Replacements in a minibinder against an Anaerococcus GIY-YIG nuclease family protein

The binder covered a mostly helical surface of its target, a GIY-YIG nuclease family protein from Anaerococcus. A helix, its flanking loops and the C-terminal end of the chain formed a patch of aromatic and aliphatic side chains, with charged residues among them. Every structure and binding outcome described here was computed rather than measured.

Target sequence: MAGYFYIMACESNTTIYKGSTDDIIRRAYEHKYHLIPGSFSDTYNTTKLVYYEYYEDITDARGREAQVSKWSRAKKNKLISKMNPGWEDLYWDLI

Starting binder: SMLERLDRWIEELLEALKARRRELKRSGDDSEAARAELAYVKRQLRNARFMRRRVRRRLAEMAQ

Backbone model:
Amino acid sequence: MAGYFYIMACESNTTIYKGSTDDIIRRAYEHKYHLIPGSFSDTYNTTKLVYYEYYEDITDARGREAQVSKWSRAKKNKLISKMNPGWEDLYWDLI
Amino acid sequence: SMLERLDRWIEELLEALKARRRELKRSGDDSEAARAELAYVKRQLRNARFMRRRVRRRLAEMAQ
Repeated sequence: MAGYFYIMACESNTTIYKGSTDDIIRRAYEHKYHLIPGSFSDTYNTTKLVYYEYYEDITDARGREAQVSKWSRAKKNKLISKMNPGWEDLYWDLI
Repeated sequence: SMLERLDRWIEELLEALKARRRELKRSGDDSEAARAELAYVKRQLRNARFMRRRVRRRLAEMAQ
């Protein structure tokens, strides 16, 4: 089963959320539109998809999430900016 | 395809939201919690309808 590691950000880019999923379009939709009340995205408005990586095996995406969780914010920012220097919402490129 | 899966999921979401709206209206519950849930459901219906329109436009474009 394939999967994605991904990072969401709020509009100002000050708050980020990282995760992994087997369905990035659905998961990013849930974040973007506050589909889960009381969730992190609902609370902190992390509604922009600013980074993602595809994996043929979702367990590798989960491993990447765990790895990145240990990084400093500065290192996470460098990862995002390398793929997405403008920190634009990449969701619309997926659909 | 990813867009076709999203289209099917959005239809299921719309169906569930419409059912919840009917249940809330039928119950006659006018509590603050019930009003808040109805507002949430109405917001989610708007979001899902917007996304369905966009997804279906993309699917139609891919069929051209």

On the binder's first helix, M2 and L6 lay against target I25, L3 against I95, and W9 and L13 against Y29 and L35. The second helix ran from binder Y40, beside the target loop holding H34, L35 and P37, across target Y33 and Y29, to binder R54 and R58 at the target's C-terminus. Each mutant was made from the running best and compared with it.

1. Predicted affinity following M51V turned out higher. Methionine in the second helix had reached target Y29, Y33, Y91, W92 and I95, whereas valine kept only Y29 and Y33. Binder R54 and Y40 gained hydrogen bonds to the backbone of target W92 and H34 respectively, though Y40 left P37. A compact hydrophobic side chain may have let the helix settle more comfortably. This mutant became the running best.

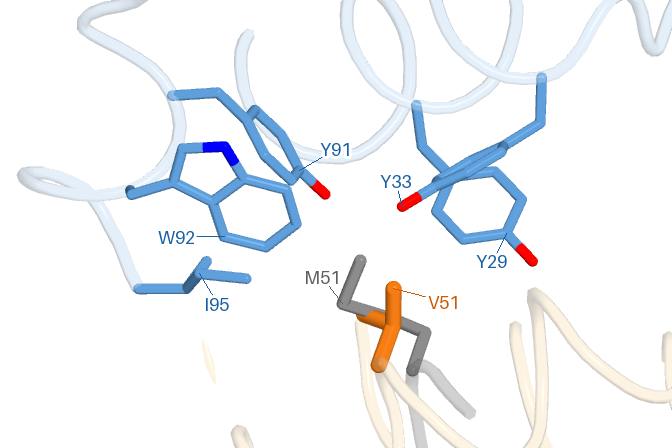
M51V beside target Y29, Y33, Y91, W92 and I95, with the old side chain gray, the new one orange and target residues blue. The close-ups each come from a single predicted structure, whose polar contacts are dashed; a bond that most other predictions lack is treated as absent in the text.

2. Consider L13F with R54M, which worsened predicted binding. Phenylalanine kept leucine's contact with target L35 but lost Y29. Methionine gave up arginine's hydrogen bond and packing at target W92 and only grazed I95. Binder Q44 also came away from target L35. Either replacement could have been responsible, and neither was kept.

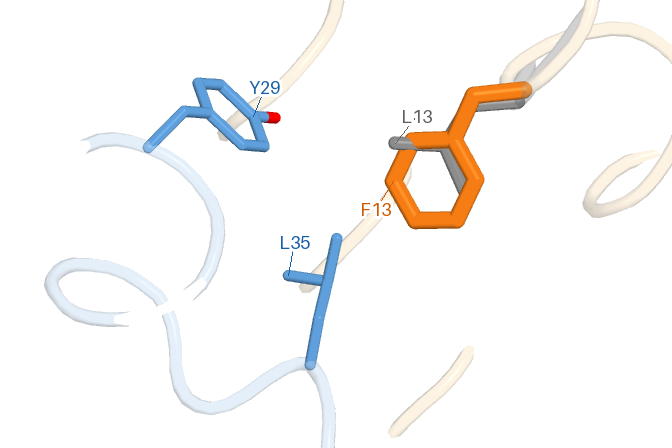
L13F beside target Y29 and L35.

3. As a variant of the running best, A48W was predicted to be a far weaker binder. The backbone of this second-helix alanine had hydrogen-bonded to target Y29, and with tryptophan the binder could not be placed reliably. So close an approach probably left no room for a large ring. Alanine stayed.

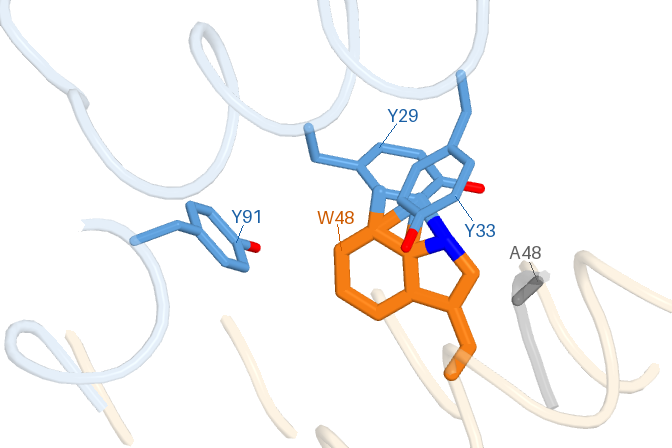
A48W with target Y29, Y33 and Y91.

4. Modelled affinity rose following I10L and Y40F. In the first helix, leucine rested against target Y29, which isoleucine had only brushed. Phenylalanine, lacking tyrosine's hydroxyl, exchanged a hydrogen bond to the backbone of target H34 for packing against L35 and P37. Both replacements added nonpolar contact, so the credit could not be divided, and both were carried forward.

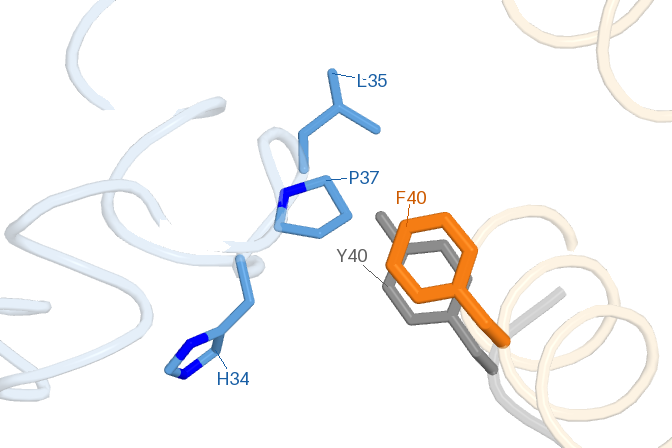
Y40F beside target H34, L35 and P37.

5. The pairing of Q44V and F50I greatly worsened computed binding. Glutamine had hydrogen-bonded to the backbone of target Y33 and leaned on L35, while phenylalanine had lain against W92. No dependable arrangement of the complex emerged. Valine's side chain could not supply that hydrogen bond, a plausible cause, although the lost ring may also have mattered. Both were dropped.

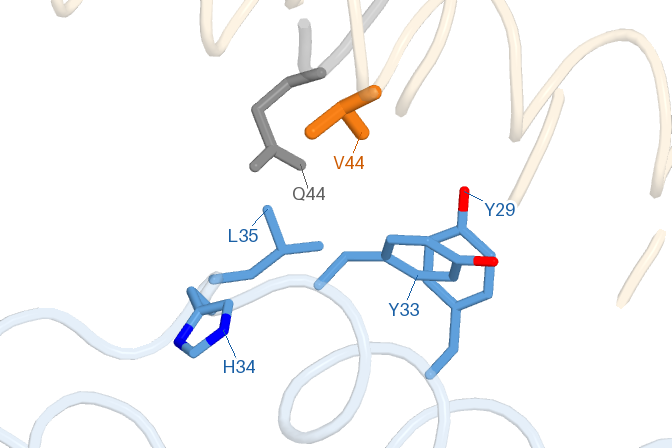
Q44V with target Y29, Y33, H34 and L35.

6. Against the running best, the mutant carrying L3I and F40Q was a weaker binder in the prediction. Position 3 still met target I95, but glutamine lost the ring's hold on L35 and P37. Binder Q44 lost its hydrogen bond to target Y33, while binder R5 gained a salt bridge to D23. Uncovering the nonpolar loop residues seemed the likelier cause, though it was not isolated. Neither replacement was retained.

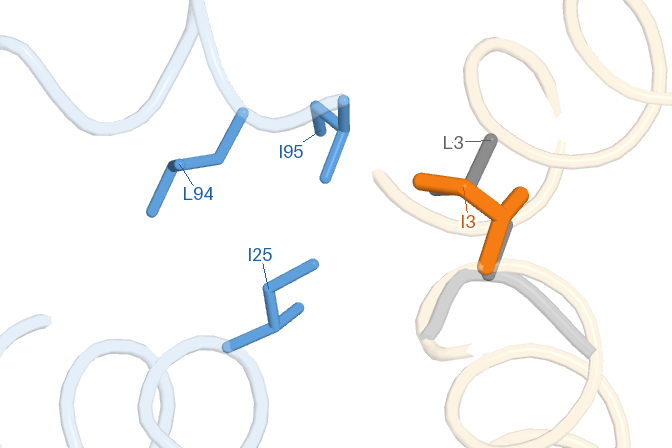
L3I near target I25, L94 and I95.

7. Following F40W and K42E, predicted affinity came out higher. Tryptophan lay on target L35 and P37 as phenylalanine had, and position 42 made no lasting contact before or after, so the contacts did not explain the gain. The broader ring may have covered the loop better, or the charge reversal may have acted indirectly. Both entered the running best.

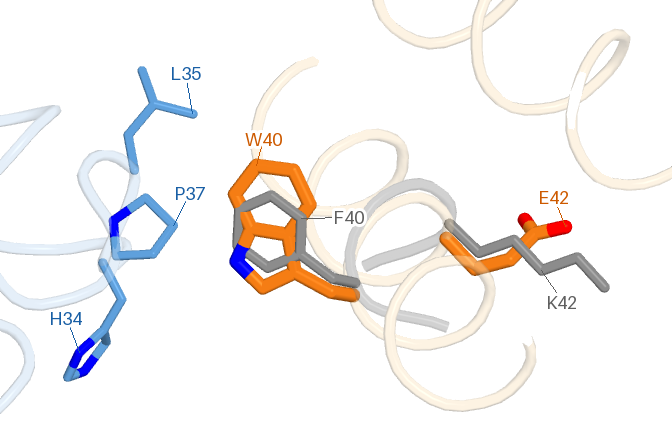
F40W and K42E with target H34, L35 and P37.

8. Take L6W with W9K, which made modelled binding far worse. Leucine had touched target I25, and binder W9 had spread across R26, Y29, E30 and L35. The mutant had no trustworthy placement on the target. Lysine removed a broad aromatic surface and may have been repelled by target R26, while tryptophan at position 6 may have been too large. The pair was discarded.

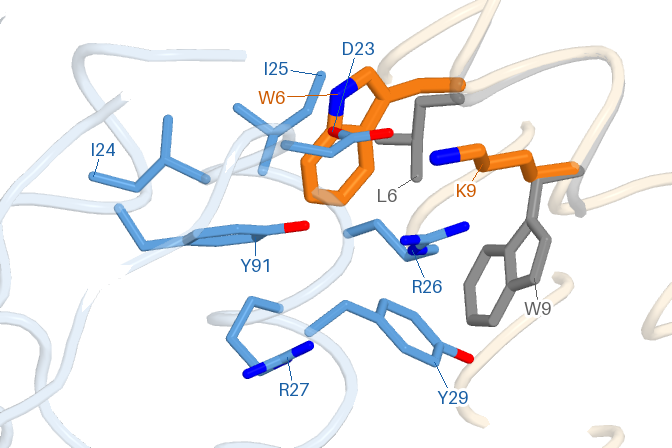
L6W and W9K laid onto the earlier design's pose, near target D23, I25, R26, Y29 and Y91.

9. With R5A and W40Y, the design was expected to be a much weaker binder than the running best. Arginine had only skimmed target D23, and alanine made no regular contact. Tyrosine traded the packing on target L35 and P37 for a hydrogen bond to the H34 backbone. Lost loop coverage and lost charge attraction could both have contributed, and the running best stood.

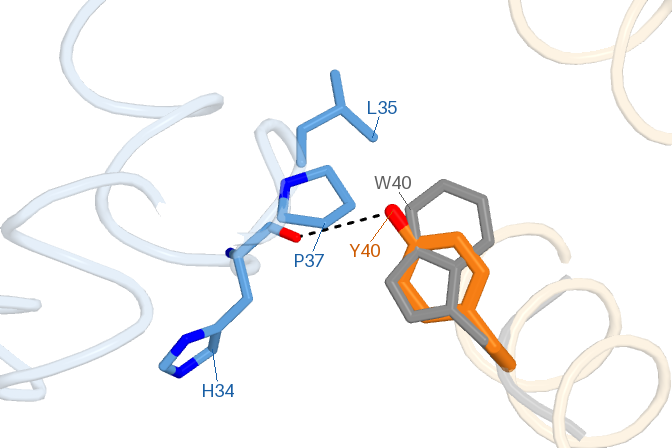
W40Y beside target H34, L35 and P37.

10. Computed affinity following L10H turned out far lower. Histidine still lay against target Y29, and the only contact lost was between binder W9 and target E30, which hardly explained so large a drop. Burying a polar ring without a hydrogen-bond partner was a possible cost. Leucine was kept.

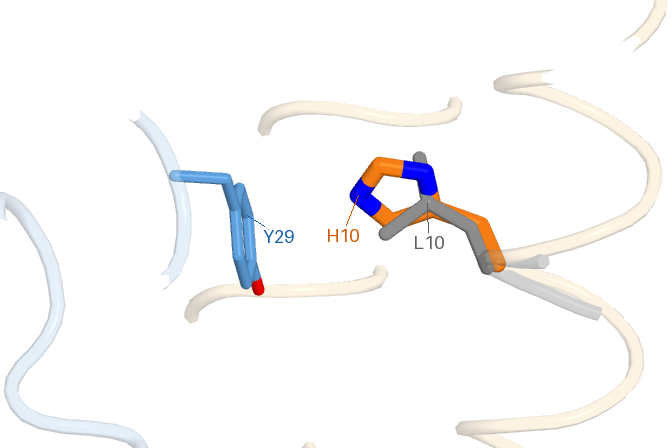
L10H next to target Y29.

11. Consider W40Y alone, which weakened predicted binding. Tyrosine hydrogen-bonded to the backbone of target H34 and L35 but gave up the packing against L35 and P37, suggesting that this loop rewarded nonpolar cover more than polar bonds. The loss was smaller than in mutant 9, implying that R5A had added to the damage there. Tryptophan remained.

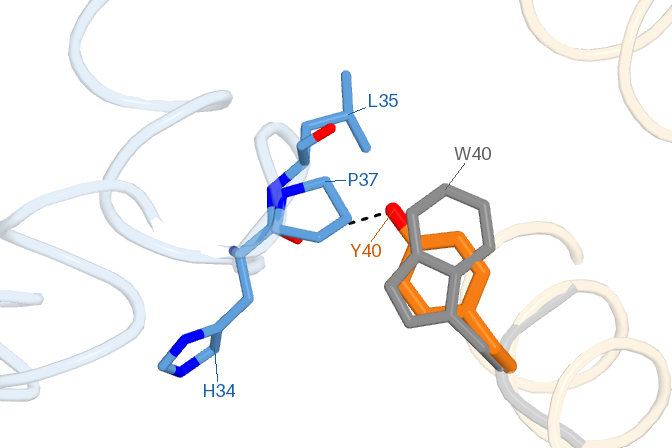
W40Y with target H34, L35 and P37.

12. As a variant of the running best, V51R was computed to be a far poorer binder. Valine had sat against target Y29 and Y33, and arginine left the binder's position unresolved. A long, charged side chain was probably hard to bury among these rings, where even the uncharged methionine had done less well than valine. The replacement was rejected.

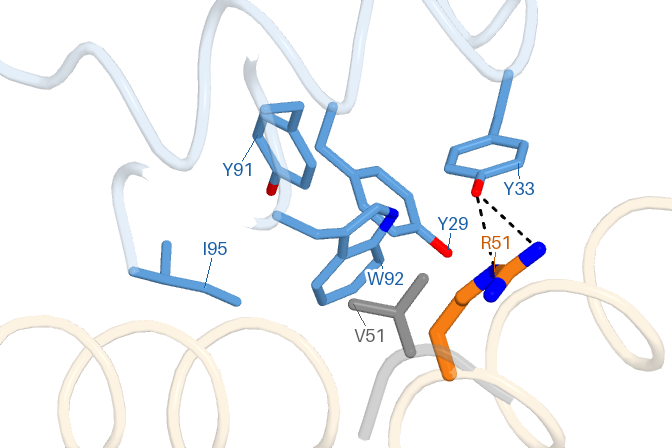
V51R among target Y29, Y33, Y91, W92 and I95.

13. Predicted affinity following L10F and R54M was about unchanged. Phenylalanine held leucine's contact with target Y29, and methionine stayed on W92 but lost the hydrogen bond and I95. Binder L6 gained target R26, while binder L3 and L13 lost I95 and Y29 respectively. Unless their effects cancelled, both replacements were tolerated, which cast suspicion on L13F in mutant 2. Neither was adopted.

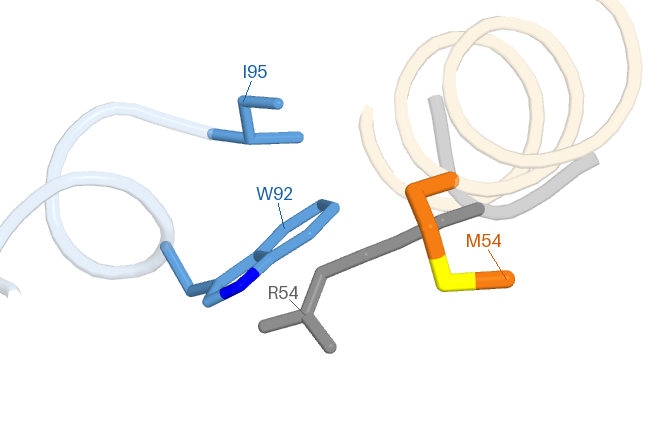
R54M beside target W92 and I95.

14. Take L6F, which improved modelled binding. Leucine had reached only target I25, whereas phenylalanine extended over I25, R26 and Y29, and the neighbouring binder R5 formed a salt bridge with target D23. The flat ring probably filled space along the target helix that leucine had left open. This became the running best.

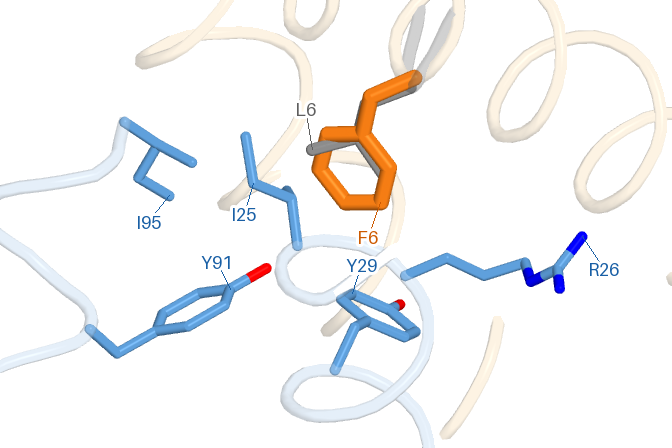
L6F with target I25, R26, Y29, Y91 and I95.

15. Relative to the running best, Q44T was predicted to bind more weakly. Threonine lost the hydrogen bond to the backbone of target Y33 and made only glancing contact with Y29 and L35. Binder L13 and W40 slipped off target Y29 and P37 respectively, although binder M2 picked up Y4. Threonine was probably too short to do glutamine's job, as valine may have been in mutant 5. Glutamine stayed.

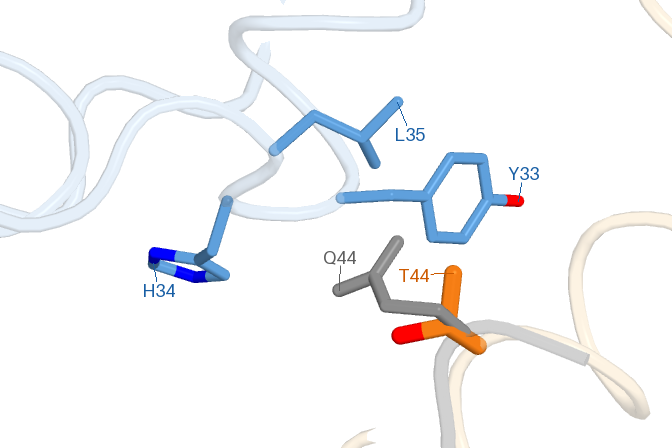
Q44T beside target Y33, H34 and L35.

16. Computed affinity after R54K came out about the same. Arginine had packed against target W92 and I95 and hydrogen-bonded to the backbone of both, while lysine kept only the packing on W92. Those bonds apparently added little, perhaps because water competed for them. Arginine was left in place.

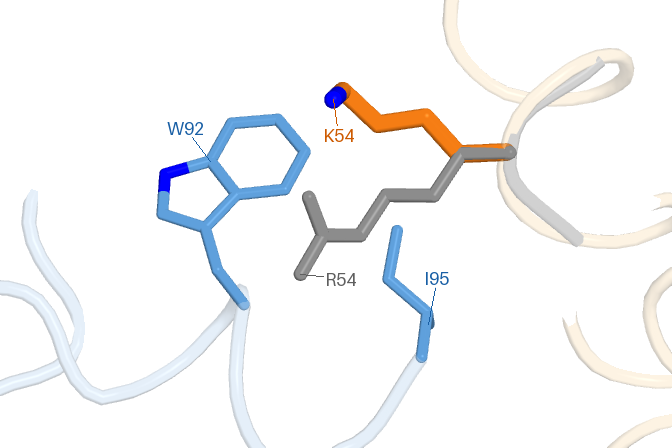
R54K near target W92 and I95.

17. Consider N47D with F50G, which left predicted binding much as it was. Aspartate lay against target Y33 like the similarly shaped asparagine, and glycine gave up the contact with W92. The ring at position 50 thus appeared dispensable, pointing further toward Q44V as the trouble in mutant 5. The running best did not change.

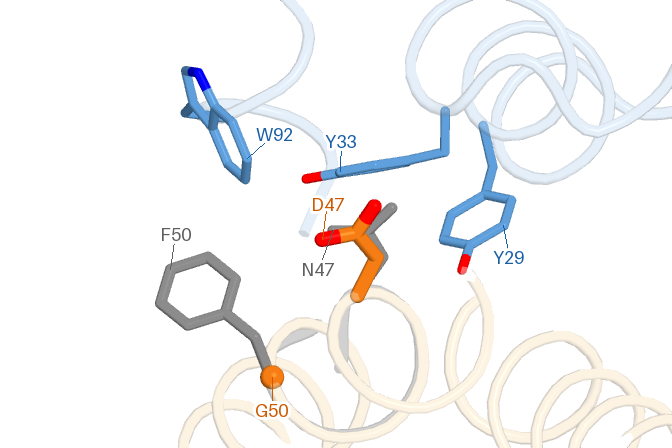
N47D and F50G with target Y29, Y33 and W92.

18. The mutant combining M2L and L3F was modelled as a weaker binder than the running best. Leucine kept methionine's contact with target I25, and phenylalanine added L94 to the existing contact with I95. The contacts offered no explanation for the decline, and neither replacement at the start of the first helix was kept.

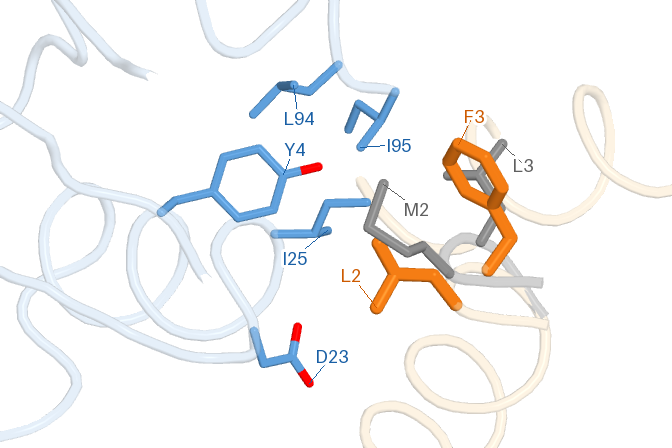
L3F and M2L near target Y4, D23, I25, L94 and I95.

19. Expected affinity following N47R and R54Y turned out lower. Arginine at position 47 kept the packing on target Y33 and added a hydrogen bond to its backbone. Tyrosine preserved the contacts of binder R54 except the hydrogen bond to target I95. Lysine had lost that bond without evident cost, so the contacts left the cause unclear. Both replacements were set aside.

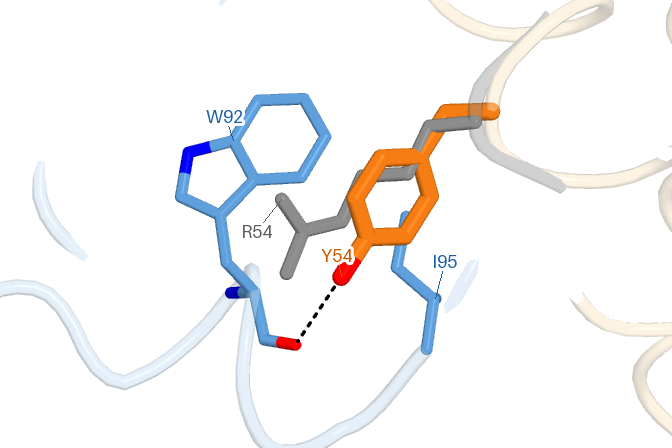
R54Y beside target W92 and I95.

The best design overall was mutant 14, which differed from the start by L6F, I10L, Y40W, K42E and M51V. It was predicted to bind far better than the starting design, and its interface was modelled with confidence.

Final binder: SMLERFDRWLEELLEALKARRRELKRSGDDSEAARAELAWVERQLRNARFVRRRVRRRLAEMAQ

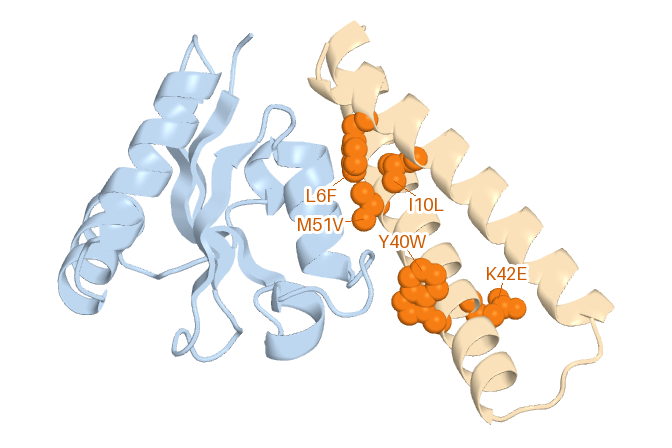
The whole final complex, with the target pale blue, the binder pale orange and the side chains that differ from the start as orange spheres.

The predictions favored a binder that covered the target helix around Y29 with well-fitted hydrophobic side chains. On the binder's first helix, that meant phenylalanine at position 6 and a nonpolar residue at 10, leucine or apparently phenylalanine. Binder W9 and L13 spanned target Y29 and L35, and R5 paired with target D23; all looked worth keeping, although each was replaced only alongside another residue. On the second helix, the predictions favored a nonpolar ring at 40 over target L35 and P37, with tryptophan doing best in company with K42E. They also favored glutamine at 44 to reach the backbone of target Y33, a small alanine at 48 and a compact valine at 51. Binder positions 50 and 54, facing target W92, seemed more forgiving.

The changes to avoid, on these predictions, were bulk at binder position 48, a long charged side chain at 51, histidine at 10, a shortened side chain at 44, and tyrosine or probably glutamine at 40. Extra contacts and hydrogen bonds were not in themselves a sign of stronger predicted binding.